Reshaping a nanobody against RNA-binding protein 26

The target, from isoform 6 of RNA-binding protein 26: MVSKMIIENFEALKSWLSKTLEPICDADPSALAKYVLALVKKDKSEKELKALCIDQLDVFLQKETQIFVEKLFDAVNTKSYLPPPEQPSSGSLKVEFFPHQEKDIKKEEVTICVNTLQVI

The starting binder, a nanobody of 124 residues: QVQLQQSGGGLVQAGGSLRLSCAASGRTSSIKATGWFRQAPGKEREFVGGIFWVAGITTYADSVRGRFTISRDDAKATVYLQMNSLKPEDTAVYYCATIFSGYRLRREENANIWGQGTQVTVSS

The predicted pose of the binder on its target:
């Protein structure tokens, strides 16, 4: 098994990052979340990404850095950054499809809403 | 060793703009973040905003968000505070300060080196 991280939903992870970072640093949560996302998207092993995050985030998080990085990689690996499995009719924007719907599966690869109409 | 030289400032009418500069010299590779603080007469020094050198990420006090912008010029090791839509309440001595390790930027006690201060006066 390759040690690479799999991120299924970048927007969900960004939202999770913003919420998680807000109480532990002075930087703008949205901007820092975007930066963290750029770090973890790099084509490197999980071990290398963890080390990179610890090194690069120290200036923002100081003592909280290691705890945050461990929480981040745990959230990605367990997929706990994703929203709960749909609430039926939970304001599915345009989208009842957003999750893994009819085609979300392997035969049809679930599609994240990237091109506004293509997912539908 | 790092030294900070501030410039800019002065008198401006309400609604006007000023740009402050904070130029670092010496071992500037040590700098991790630069913050701006201000102190009005008879008040405690308060955080205005700051920039982390990694990724140029900024943060601002609520009282200035949307009106003040912080930027940097890496080649000159200089940080700028662009102040727009100035109000009489912005009248203060403004200080820049640098942080060499990842501390909470909003806390002045975490700053390692301070600039000399620059007076900003906003008339009604």

The site combines a target loop around Asp26 and Ala27, a hydrophobic helical patch (Ala31, Leu32, Tyr35, Val59, Phe60) and the loop residue Gln62. The binder's second antigen-binding loop, CDR2, covers the patch, while CDR3 reaches target Asp26 and Gln62. Numbering runs sequentially along each chain, without an antibody scheme, and every replacement is in the binder. All structures and binding effects here are computed predictions, not laboratory measurements.

The first mutant changes Phe52 to Leu, Gly102 to Asn and Arg104 to Leu. Phe52 rests on target Asp26, Ala27 and Phe60, the Gly102 backbone hydrogen-bonds to target Gln62, and Arg104 forms a salt bridge with target Asp26. Introduced together, these replacements are predicted to impair binding. No reliable pose emerges, but losing both a ring and a charge pair is a plausible cause.

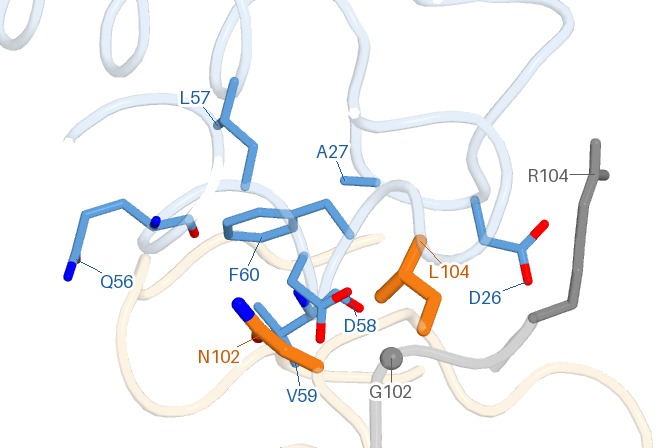
Arg104 to Leu and Gly102 to Asn, overlaid on the earlier pose near target Asp26, Asp58 and Val59, with old side chains gray, new ones orange and target residues blue. These views use one predicted model apiece and draw its polar contacts as dashes; a bond that most other predictions lack is treated as absent in the text.

The next mutant takes Ile57 to Phe and Thr58 to Ile in CDR2. Ile57 nestles among target Ala27, Ala31, Leu32, Tyr35 and Phe60, while Thr58 grazes target Asp28. The computed verdict is an impaired binder. Its placement is uncertain, though a rigid ring may fit poorly where the branched isoleucine sits.

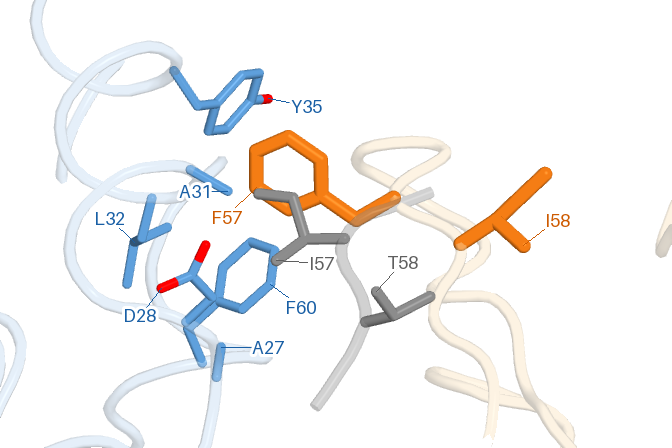
Ile57 to Phe and Thr58 to Ile, with target Asp28, Leu32, Tyr35 and Phe60.

In CDR3, a mutant combines Ser101 to Glu, Arg104 to Tyr and Arg106 to Tyr. Ser101 brushes target Gln62, and both arginines engage target Asp26. The predicted effect is unfavorable. The new contacts cannot be assigned, but removing positive charges and adding a negative one probably suits that aspartate badly.

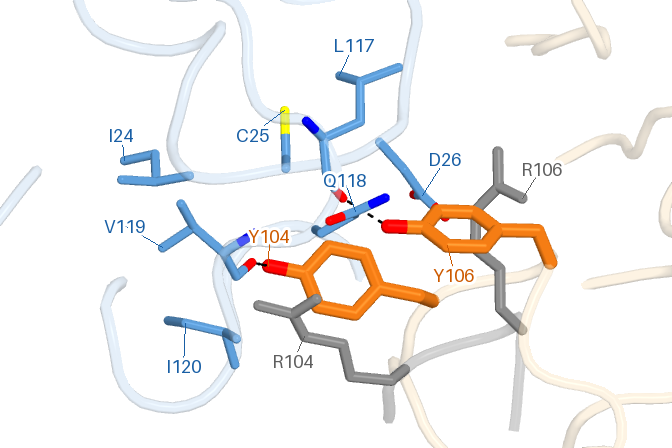
Arg104 to Tyr and Arg106 to Tyr, with target Ile24, Cys25 and Asp26.

Phe52 to His and Thr58 to Ala alter the ring lying on target Ala27 and Phe60 and the light contact with target Asp28. Modelled binding is impaired. No dependable pose results, and histidine may be too polar for this surface.

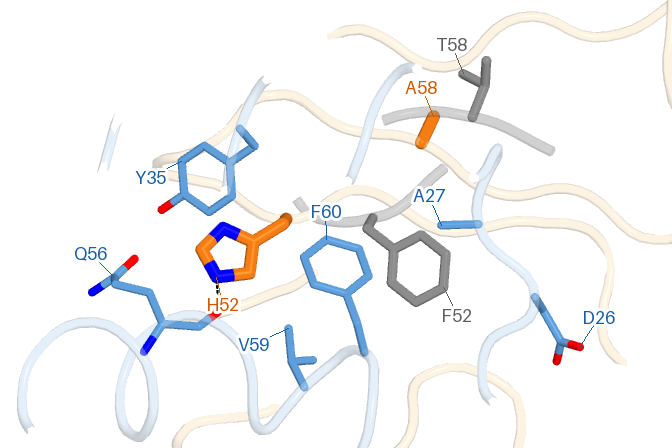
Phe52 to His and Thr58 to Ala, with target Asp26, Ala27 and Phe60.

Another mutant carries Thr34 to Met in CDR1, Val54 to Ile and Ser101 to Lys. Thr34 has no lasting target contact, Val54 lies against target Tyr35, Val59 and Phe60, and Ser101 skims target Gln62. It is expected to bind about as well as the running best, which remains the starting design. Ile54 keeps the same partners, and neither Met34 nor Lys101 holds a contact, consistent with so little change.

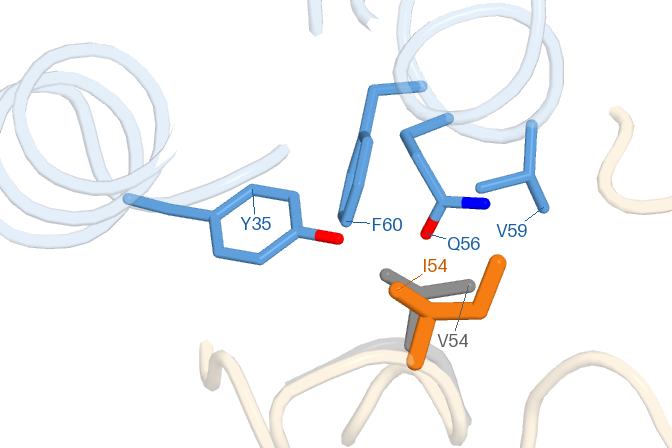
Val54 to Ile, with target Tyr35, Val59 and Phe60.

Next come Thr59 to Tyr, Arg107 to Tyr and Ala111 to Tyr. Thr59 touches target Asp26 and hydrogen-bonds to its backbone, while the two CDR3 residues have no regular target partner. In this binder, the replacements greatly improve predicted binding, and the mutant becomes the running best. Tyr59 gives up the hydrogen bond but covers target Asp26 and Ala27. Elsewhere, Arg106 gains a salt bridge to target Asp26, Arg104 a hydrogen bond to the target Ile24 backbone, and Ser101 a backbone hydrogen bond to target Gln62. The broad ring may seat the target loop better, although Tyr107 and Tyr111, still without steady contacts, could help indirectly.

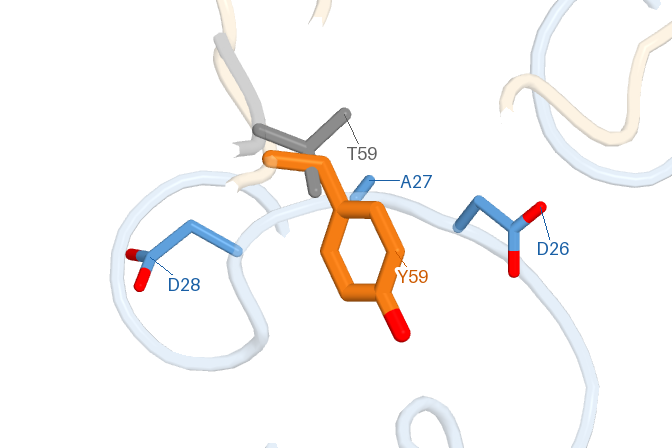
Thr59 to Tyr, with target Asp26, Ala27 and Asp28.

Tyr59 to Ile and Tyr103 to Glu replace two rings, the first on target Asp26 and Ala27, the second now on target Phe60, Leu61 and Gln62. The predicted verdict is a severely impaired binder. Ile59 keeps its partners, but Glu103 makes only a backbone hydrogen bond to target Gln62, and Phe52, Ser101 and Arg104 lose contacts. Placing a charge beside hydrophobic residues is a likely cost.

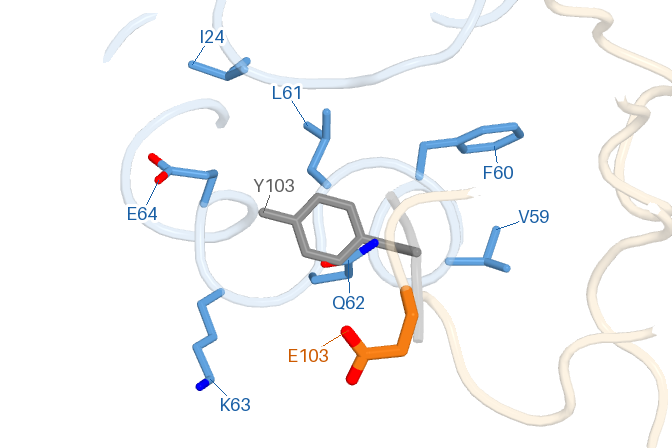
Tyr103 to Glu, with target Phe60, Leu61 and Gln62.

Tyr59 to Thr restores the original residue beside target Asp26, and comes with Arg104 to Ser, whose arginine spans target Pro23 through Asp26. The pair is computed to be highly unfavorable. Thr59 recovers its hydrogen bond and Ser104 bonds to target Asp26 and Gln62, but position 104 loses its salt bridge and packing, and Tyr103 leaves target Phe60. Small polar groups seem a poor substitute for broad contact and complementary charge.

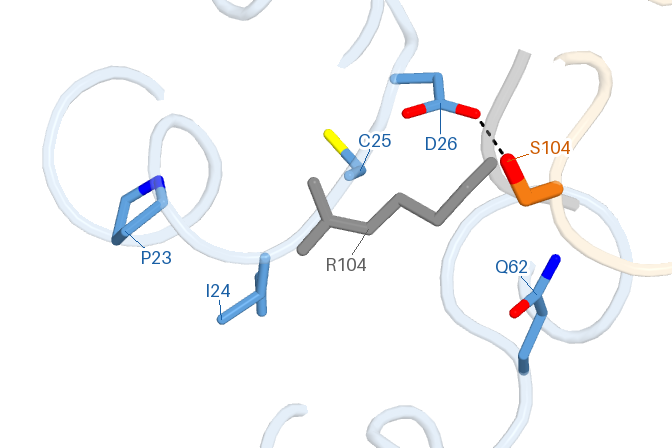
Arg104 to Ser, with target Pro23, Ile24, Cys25, Asp26 and Gln62.

The following mutant changes Ala55 to Met and Leu105 to Tyr. Ala55 touches target Tyr35, while Leu105 lies against target Asp26 and bonds to it through the backbone. Predicted binding is sharply impaired. With no trustworthy pose, crowding by either larger side chain is only a possible explanation.

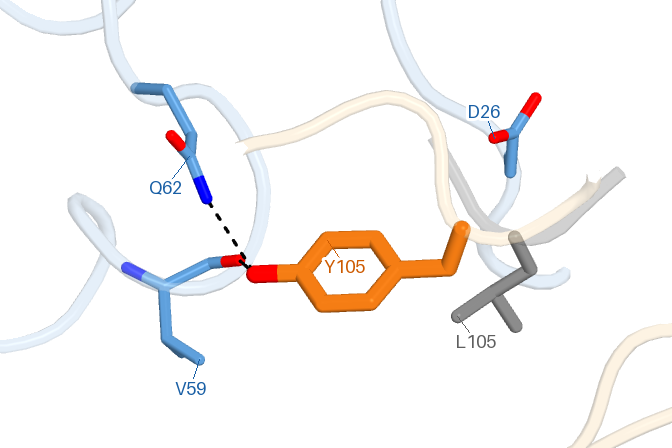
Leu105 to Tyr, with target Asp26, Val59 and Gln62.

Ile57 to Tyr and Tyr59 to Val change the residue at the heart of the hydrophobic patch and the ring over target Asp26 and Ala27. Carrying both, the binder is expected to be much weaker than the running best. Its pose is unresolved. Both mutants with a ring at 57 fare poorly, suggesting limited room, though neither isolates that replacement.

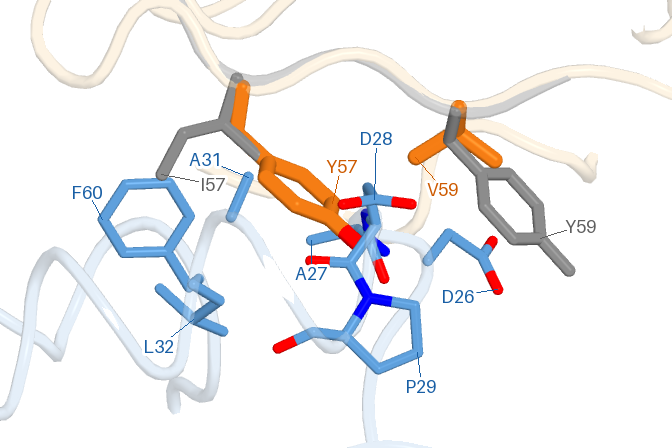
Ile57 to Tyr and Tyr59 to Val, overlaid on the earlier pose near target Asp26, Ala27, Leu32 and Phe60.

Ala55 to Thr is then paired with Ser101 to Lys. Ala55 meets target Tyr35, and the Ser101 backbone bonds to target Gln62. Once introduced, the pair improves modelled binding and joins the running best. Thr55 reaches target Phe60 as well as Tyr35, whereas Lys101 only grazes target Gln62. Val54 loses target Val59 and Phe60, and Phe52 loses target Asp26. A modest enlargement at 55 may fill the patch better, but these mixed changes do not fully explain the gain.

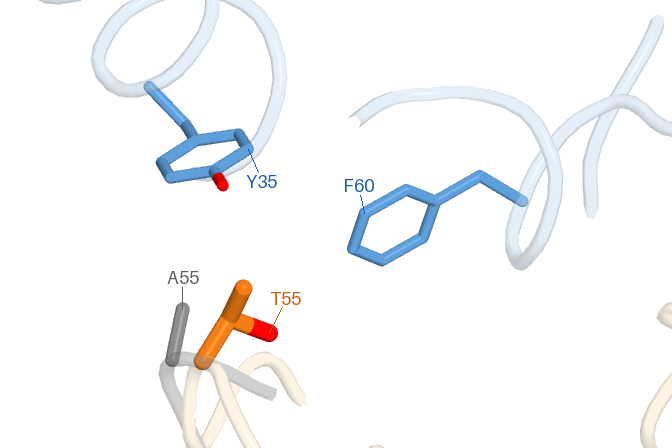
Ala55 to Thr, with the old binder overlaid on the new pose near target Tyr35 and Phe60.

A further mutant takes Phe52 to Leu, Lys101 to Leu and Tyr103 to Asn. Phe52 now sits on target Ala27, Val59 and Phe60, Lys101 skims target Gln62, and Tyr103 covers target Phe60 through Gln62. The computed verdict is a greatly impaired binder. No convincing pose is found, perhaps because both rings flanking target Phe60 are gone.

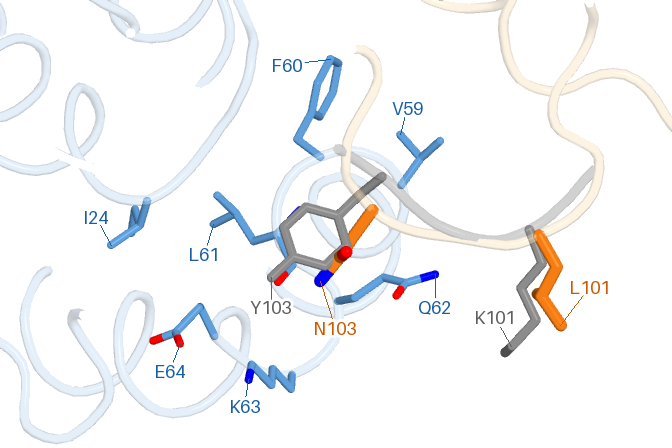
Tyr103 to Asn and Lys101 to Leu, overlaid on the earlier pose near target Phe60, Leu61 and Gln62.

Tyr103 to Lys and Arg104 to Ser replace the ring on target Phe60 and Leu61 and a salt-bridge partner of target Asp26. The predicted effect is strongly unfavorable. The geometry is uncertain, but a positive charge moved one position along apparently cannot make up for both losses.

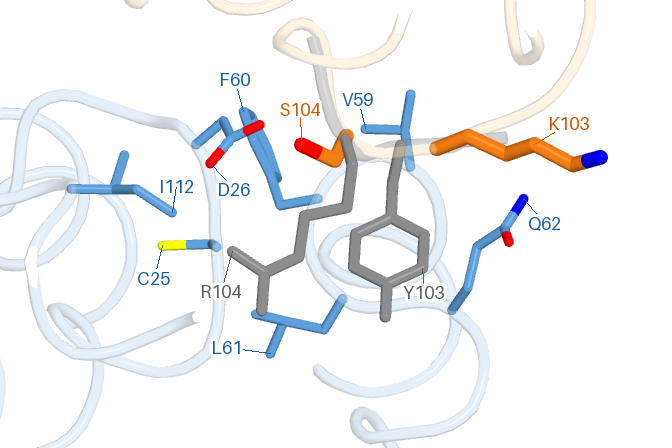
Arg104 to Ser and Tyr103 to Lys, overlaid on the earlier pose near target Asp26, Phe60 and Gln62.

Tyr59 to His comes with Gly102 to Tyr. Tyr59 covers target Asp26 and Ala27, and Gly102 lightly touches target Val59 and Gln62. Modelled binding falls steeply. The binder cannot be placed reliably, but histidine may cover the loop less well, or tyrosine may be too bulky at 102.

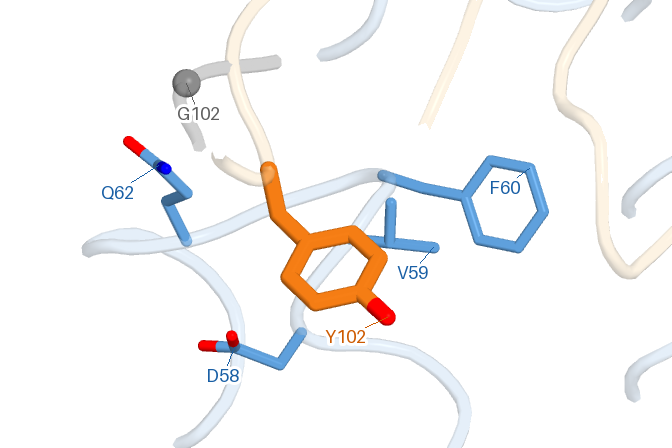
Gly102 to Tyr, overlaid on the earlier pose near target Asp58, Val59 and Gln62.

Gly102 to Asn and Tyr103 to Leu alter that same glycine and the ring on target Phe60, Leu61 and Gln62. Carrying them, the binder is predicted to be stronger than the running best, and takes its place. Asn102 hydrogen-bonds to target Asp58 and rests against it and target Val59, while Leu103 makes a backbone hydrogen bond to target Gln62. These gains may outweigh the lost ring contacts, along with those of Lys32 with target Val59 and Arg104 with target Pro23 and Ile24. Asn102 also appears in the first mutant, where losing Phe52 and Arg104 may mask any benefit.

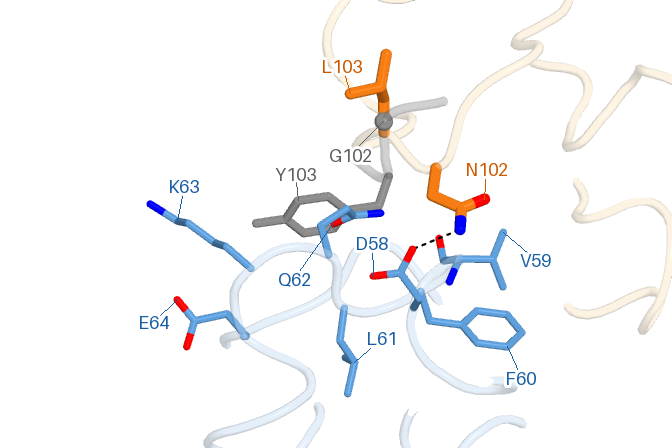
Tyr103 to Leu and Gly102 to Asn, with target Asp58, Val59 and Gln62.

The overall best carries Ala55 to Thr, Thr59 to Tyr, Ser101 to Lys, Gly102 to Asn, Tyr103 to Leu, Arg107 to Tyr and Ala111 to Tyr. Its interface is confidently modelled, and it is predicted to bind far better than the start.

Its sequence: QVQLQQSGGGLVQAGGSLRLSCAASGRTSSIKATGWFRQAPGKEREFVGGIFWVTGITYYADSVRGRFTISRDDAKATVYLQMNSLKPEDTAVYYCATIFKNLRLRYEENYNIWGQGTQVTVSS

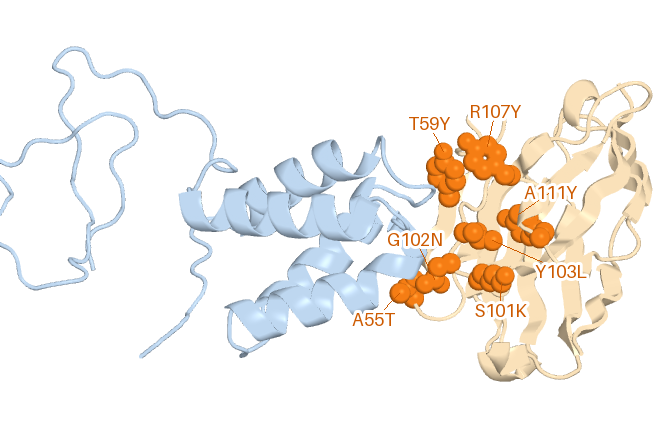
The final complex, with the target pale blue, the binder pale orange and side chains that differ from the start as orange spheres.

Against this target, the predictions favor close hydrophobic packing beside a positively charged grip on a loop. The patch around target Tyr35 and Phe60 takes an aromatic Phe52, a branched Ile57 and a small Thr55. Target Asp26 takes salt bridges from Arg104 and Arg106, backbone hydrogen bonds from Leu105 and Arg106, and cover from the Tyr59 ring, while the Thr58 backbone pairs with that of target Asp28. A compact, polar Asn102 suits target Asp58, with leucine or tyrosine at binder position 103.

The predictions disfavor mutants that remove those arginines, replace Phe52 or Tyr59, put rings at binder positions 57, 102 or 105, or place a charged or small polar residue at 103. Because every mutant combines replacements, each of these preferences remains an inference.